# Fitting a helical minibinder to a head-tail adaptor protein

The site on this head-tail adaptor protein mixes exposed leucine, methionine and proline with glutamines, an aspartate and several arginines. A binder has to cover the nonpolar patches without stranding the polar groups beside them, which give up water when buried and need new partners.

Target sequence: MARKSGAGGLRQRMLFQAKGMGPDEYGNPIPSDVFATVFEDYAELVPRLGGESVMASRLQGIQPYTARVRSSPNTRQVTTAWRLVDARNDKRVFNIKAISDPDQKNQYLEMLIVDGEPS

Starting 81-residue minibinder: SAELQRKIDRYERRLLKEDEALMRLYAELDAAEEAAAAGPEGEPTPEDKAEEARLLEKIARAIERLKRLNREMAEEVRRHQ

A model of the two together, with the target as the first chain:
């Protein structure tokens, strides 16, 4: 169940990271295996509890969250190949499993993210 | 299965409490950074930096508790497979 947002919601600063491009031995850009921060923004994170899909995550030792972010040119470029990292603790890394526009009004995006899964 | 569900419920309650505590720590850190930015120099004082470091340490410990809870729950689920 999503967190009620009545009191302004608690938010976390998150680094939105994607694998960038790096030069090969000839200077040509090729995909990097290293994530780099593309932008930073606030997200409201709510732990997902209960249900069959949450149980599957528990077998893998991970905790799923719903991250709610404002829709913007920055956040709209995010895909499930990106990851989120806590800006205040770089050991807290989240893999992105799904992205949706829950009300279809292009105001917010919801991202299903998981903590603890190796990337 | 009923025994496993009861254990999962206990872990989830602990997870929610730790998540709420972590969120409060982030709110405290945001407020501390805002107060430091609003100071006469617009830069953190040594006292501001000490407070921010204290909160960051508390946040790190809270995150480690969350990770421990996740590991404990995963072990419990695997034990019932």
């Amino acid at each position: 169940m999503a967190r009620k947002s009545g009191a302004g919601g608690l938010r976390q600063r998150m680094l939105f990271q994607a694998k960038g491009m790096g030069p090969d031995e000839y200077g040509n850009p090729i995909p990097s295996d290293v994530f780099a921060t593309v932008f930073e923004d606030y997200a409201e994170l709510v732990p997902r509890l209960g249900g069959e899909s949450v149980m599957a995550s528990r077998l893998q030792g991970i905790q799923p969250y719903t991250a709610r972010v404002r829709s913007s040119p920055n956040t709209r470029q995010v895909t499930t190949a990106w990851r989120l990292v806590d800006a205040r603790n770089d050991k807290r890394v989240f893999n992105i499993k799904a992205i949706s526009d829950p009300d279809q009004k292009n105001q917010y995006l919801e991202m299903l993210i998981v903590d603890g899964e190796p990337s | 299965s009923a025994e496993l569900q009861r254990k999962i419920d206990r872990y989830e309650r602990r997870l929610l409490k730790e998540d709420e505590a972590l969120m409060r720590l982030y709110a405290e850190l945001d407020a501390a950074e805002e107060a430091a930015a609003a100071g006469p120099e617009g830069e953190p004082t040594p006292e501001d930096k000490a407070e921010e470091a204290r909160l960051l340490e508390k946040i790190a410990r809270a995150i480690e508790r969350l990770k421990r809870l996740n590991r404990e729950m995963a072990e419990e689920v695997r034990r019932h497979q």

All structures here are computed, and each gain or loss in binding is a model's estimate, not a measurement.

The binder meets the site with two helices, and each step mutates the best design so far. Target residues are labelled as such; all others are the binder's.

## Step 1: E12->F and Y26->R

These two helix 1 mutations are predicted to be severely damaging. E12 forms a salt bridge with target R58, and Y26 hydrogen-bonds to target D86; the variant has no reliable binding pose. Phenylalanine cannot pair with a charge, and arginine at 26 may be repelled by target R88, so either could be responsible. The starting design stays.

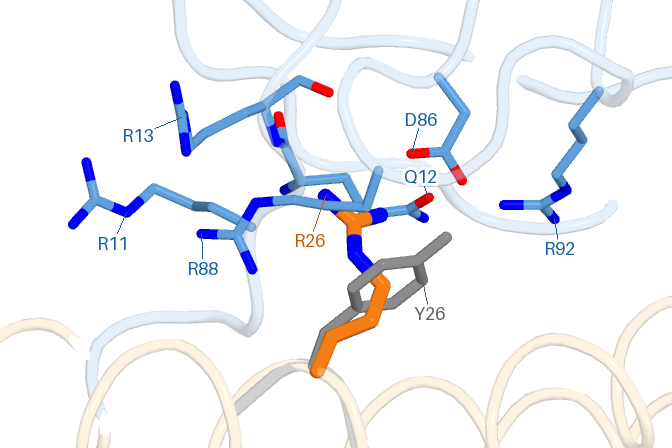
Y26->R laid onto the earlier pose near target Q12, D86 and R88, with the old side chain gray, the new one orange and target residues blue. In every panel, a dashed line is a polar contact in that particular model; only those that persist from model to model count as bonds in the text.

## Step 2: I8->M and Y26->F

This variant underperforms badly in silico and is dropped. In helix 1, I8 rests against target M55, while Y26 offers its hydroxyl to target D86. Methionine is more flexible than isoleucine and phenylalanine lacks the hydroxyl, but with no dependable pose their effects cannot be separated.

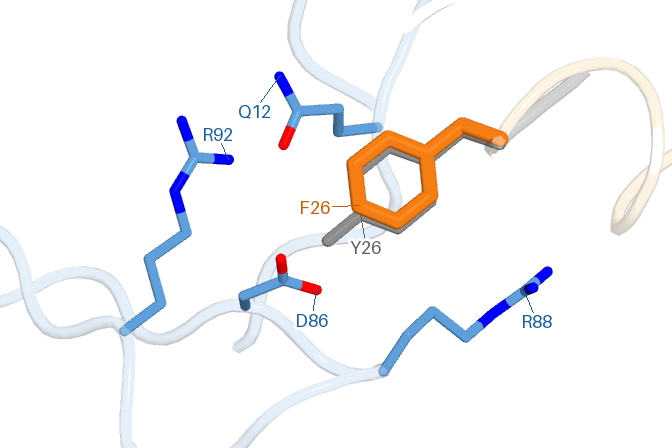
Y26->F overlaid on the earlier pose, with target Q12, D86 and R88.

## Step 3: L29->I, A60->L and M73->F

Together these are predicted to be highly damaging. L29 in helix 1 lies against target R88; in helix 2, A60 grazes target N89 and M73 meets target R58. The replacements stay nonpolar but alter branching or bulk, which may spoil the fit. The model cannot place the variant with confidence, and it is discarded.

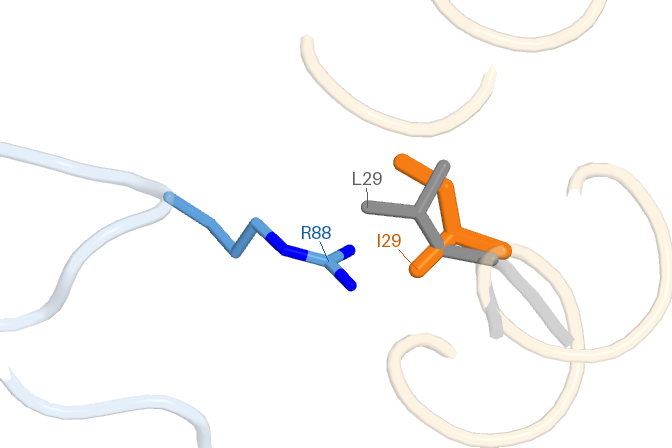
L29->I superimposed on the earlier pose beside target R88.

## Step 4: Y26->F and A60->I

The pair underperforms by a wide margin in silico and is set aside. It removes the hydroxyl that reaches target D86 and puts a branched side chain where alanine only brushes target N89. No credible pose emerges to show which matters more.

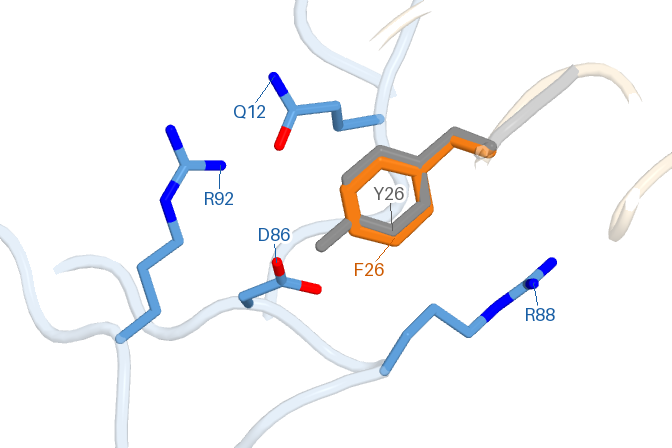
Y26->F placed on the earlier pose among target Q12, D86, R88 and R92.

## Step 5: D19->H and V77->I

This combination is predicted to be strongly advantageous. D19, in helix 1, contacts only target P47. H19 lies against target L45, P47 and Y65 and hydrogen-bonds to the backbone of target L45. In helix 2, I77 keeps valine's contacts with target M55 and L59 and adds target R58.

A ring that can both pack and hydrogen-bond plausibly suits this largely nonpolar strand surface better than a carboxylate does, though the credit may be shared with I77. Both mutations enter the best design so far.

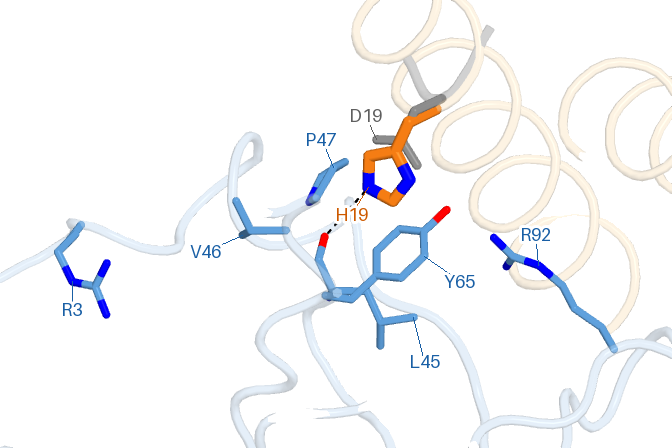
D19->H with target L45, V46, P47 and Y65.

## Step 6: E33->Y

On its own, this mutation is predicted to be very damaging. E33, in helix 1, forms a salt bridge with target R88, and the tyrosine variant has no trustworthy pose. The lost charge pair is a likely cause, although ring bulk may contribute. E33 stays.

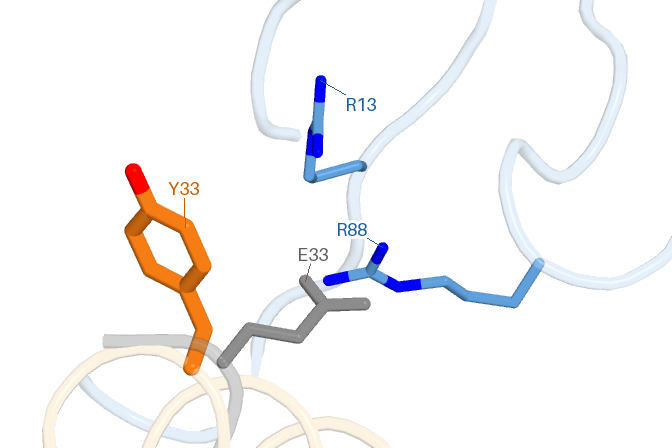
E33->Y laid onto the earlier pose near target R13 and R88.

## Step 7: K67->I and I77->F

In silico, this helix 2 pair underperforms heavily. K67 only skims target K91 at this stage, whereas I77 sits against target M55, R58 and L59. A rigid ring may not fit there, or the lysine may matter more than its light contact suggests. The pose is too uncertain to tell, and neither mutation is kept.

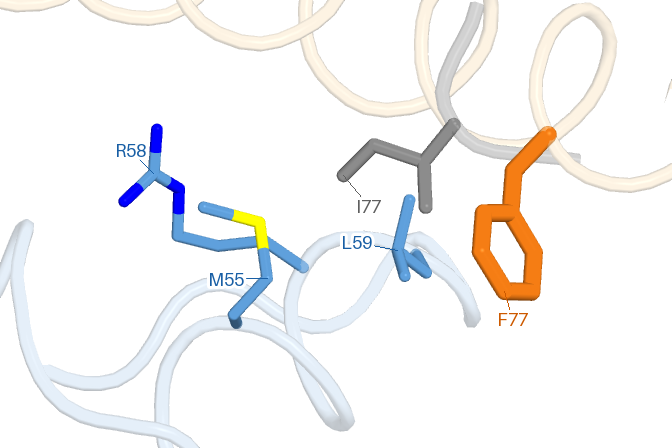
I77->F beside target M55, R58 and L59.

## Step 8: D30->W and K67->Y

The two aromatic substitutions are predicted to be deeply damaging. D30, in helix 1, pairs with target R88 and hydrogen-bonds to target Y42, while K67 is at the fringe of target K91. Tryptophan cannot replace that salt bridge, but no reliable pose remains to test this explanation. Both are rejected.

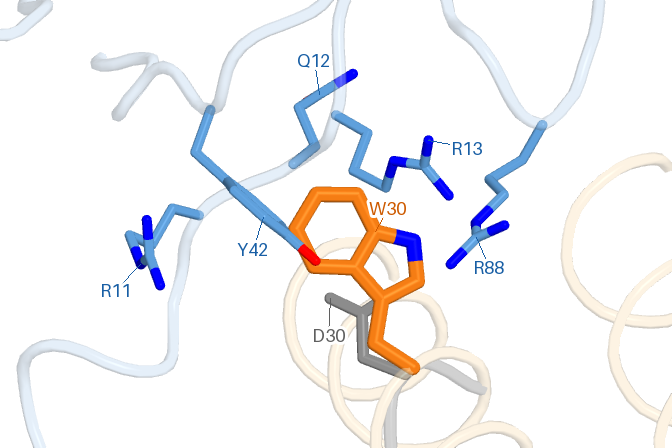
D30->W overlaid on the earlier pose, with target Q12, R13, Y42 and R88.

## Step 9: E20->D, M23->N and N70->P

The triple mutant outperforms the best design so far in silico and replaces it. In helix 1, position 20 has no lasting target contact with either acid, and N23 trades methionine's packing on target L10 and Q12 for a hydrogen bond to that glutamine. In helix 2, N70 hardly reaches target Q63, but P70 nestles against target G61, I62 and Q63.

Elsewhere, Y11 gains a hydrogen bond to target Q63, and K67 one to the backbone of target K91. Some packing is lost, including I77 on target M55. Proline often bends a helix, so a small repositioning may be involved, but no single mutation can be credited.

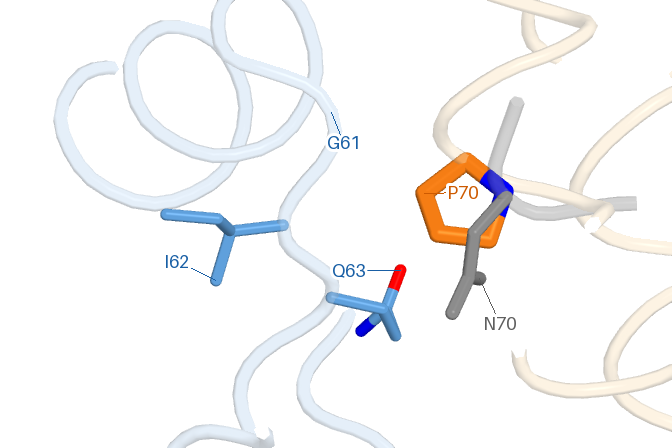
N70->P with target G61, I62 and Q63.

## Step 10: I63->H

Histidine at this helix 2 position is predicted to be damaging. I63 lies against target N89 and R92. H63 hydrogen-bonds to both and still packs on the arginine, but K67 loses its bond to the target K91 backbone. The new polar contacts apparently do not repay the disturbed fit, and isoleucine is retained.

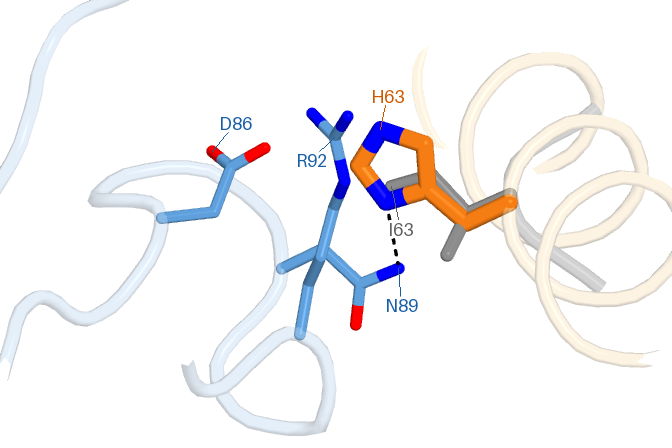
I63->H near target D86, N89 and R92.

## Step 11: E33->K and R71->Y

This variant underperforms sharply in silico. K33 loses glutamate's salt bridge to target R88 and finds no stable partner, while L29 and Y26 lose packing on target R88 and Q12, respectively. In helix 2, Y71 turns a faint touch on target G61 into packing and hydrogen-bonds to the target G116 backbone. Read with step 6, this suggests that position 33 needs its negative charge, although Y71 may share the blame. Neither is carried forward.

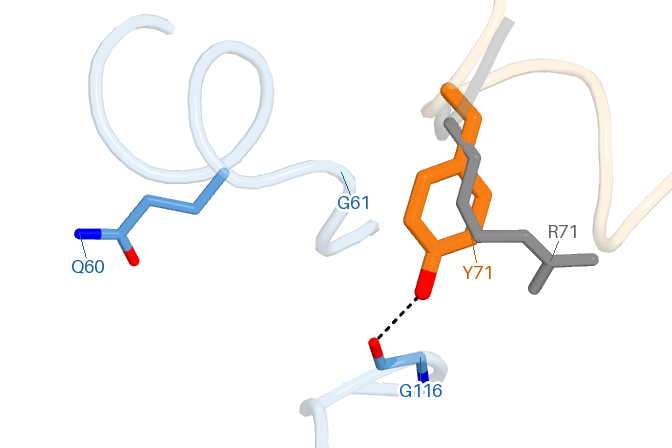
R71->Y with target Q60, G61 and G116.

## Step 12: L22->W

Tryptophan here is predicted to be advantageous. L22, in helix 1, scarcely reaches target Q12 and R92. W22 packs against target Q12 and L45 and hydrogen-bonds to target D86. Packing also appears between H19 and target Y65, Y26 and target D86, and L66 and target R92. The indole seems to fill spare room while giving the aspartate a donor, and it joins the best design so far.

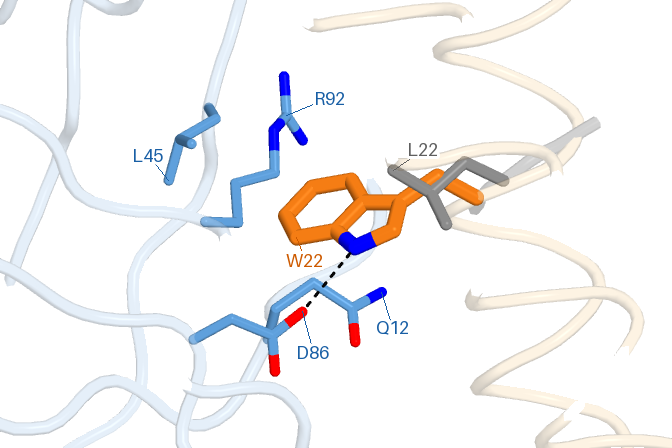
L22->W among target Q12, L45, D86 and R92.

## Step 13: I63->R

The prediction for arginine is severely damaging. R63 packs on target K91 and R92 and bonds to the target K91 backbone, but it gives up isoleucine's contact with target N89 and brings a positive charge close to target R92. The hydrogen bonds of K67 and W22 disappear, as does the packing of L66. As with histidine, a polar replacement seems to unsettle this loop contact, and repulsion may explain the larger penalty. I63 stays.

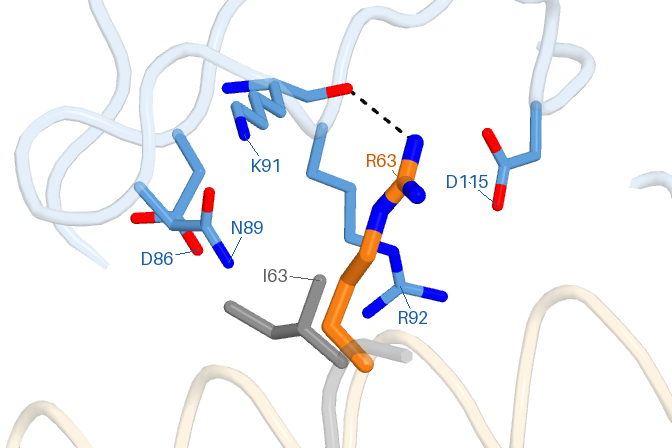
I63->R near target N89, K91, R92 and D115.

## Step 14: N23->V, R24->Y and L66->F

The trio markedly underperforms in silico and is abandoned. V23 keeps contact with target L10 but cannot hydrogen-bond to target Q12, and neighbouring Y24 firms up a marginal contact with target L10. In helix 2, F66 meets target Y65 instead of target R92. W22 loses its contacts with target L45 and D86, and H19 leaves target Y65, suggesting that the added bulk displaces well-placed neighbours.

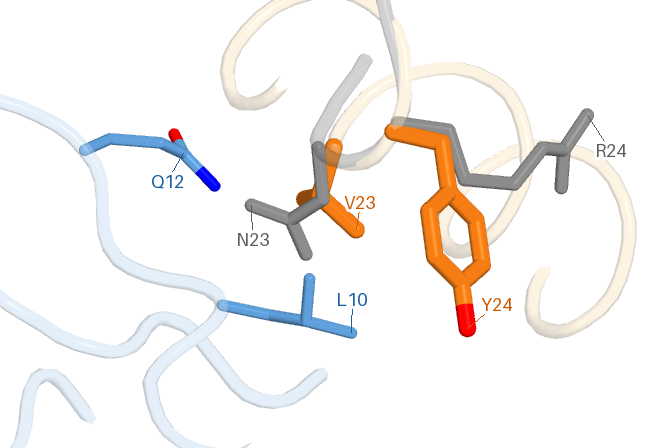
N23->V and R24->Y beside target L10 and Q12.

## Step 15: Y26->F and P70->D

This pair is predicted to be extremely damaging. It removes the Y26 hydrogen bond to target D86 and puts a carboxylate where proline rests on target G61, I62 and Q63. Burying a charge there could be costly, but the variant has no dependable pose, and it is not kept.

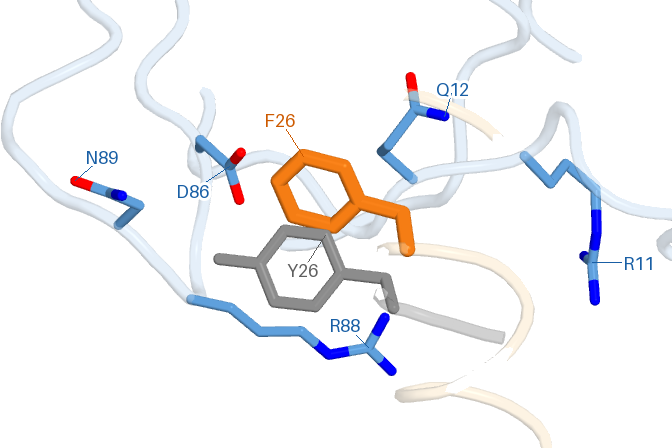
Y26->F superimposed on the earlier pose, with target Q12, D86, R88 and N89.

## Step 16: Y26->F

Alone, this mutation underperforms in silico. F26 still packs on target Q12 and R88 and adds target R13, but loses both packing and the hydrogen bond with target D86. The hydroxyl therefore appears useful, and Y26 stays. The drop is smaller than in step 15, which implicates P70->D there, by itself or in combination.

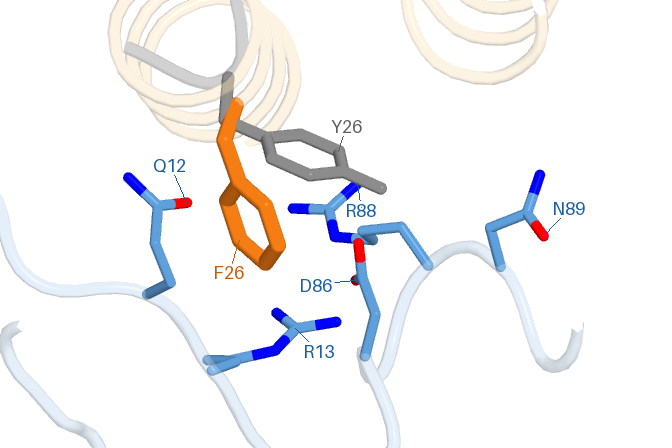
Y26->F with target Q12, R13, D86 and R88.

## The resulting design

The best design overall comes from step 12 and carries D19->H, E20->D, L22->W, M23->N, N70->P and V77->I. It far outperforms the start in silico, with a confidently predicted interface.

Final sequence: SAELQRKIDRYERRLLKEHDAWNRLYAELDAAEEAAAAGPEGEPTPEDKAEEARLLEKIARAIERLKRLPREMAEEIRRHQ

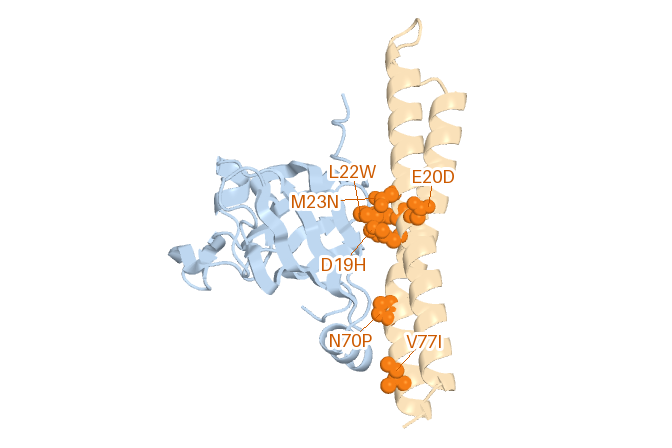
The whole final complex, with the target pale blue, the binder pale orange and side chains that differ from the start as orange spheres.

## What this target wants

The predictions favor rings that both pack and hydrogen-bond along the middle of helix 1: W22 and Y26 at target D86 and, on less direct evidence, H19 at the target L45 backbone. They also favor acids facing arginines, most clearly E33 at target R88, with D30 beside it and E12 at target R58.

In helix 2, the preferred design uses aliphatic side chains: I63 and L66 at target R92, P70 at target G61 to Q63, and I77 at target R58 and L59. N23 and K67 add hydrogen bonds. Of these residues, only I63 is tested alone.

The predictions argue against removing the Y26 hydroxyl, giving up the charge at 33, or putting a polar or positive residue at 63. Extra bulk is favored at 22, where there is room and a hydrogen-bond partner, but variants that swap an acid facing an arginine for an aromatic ring all fare poorly in the model.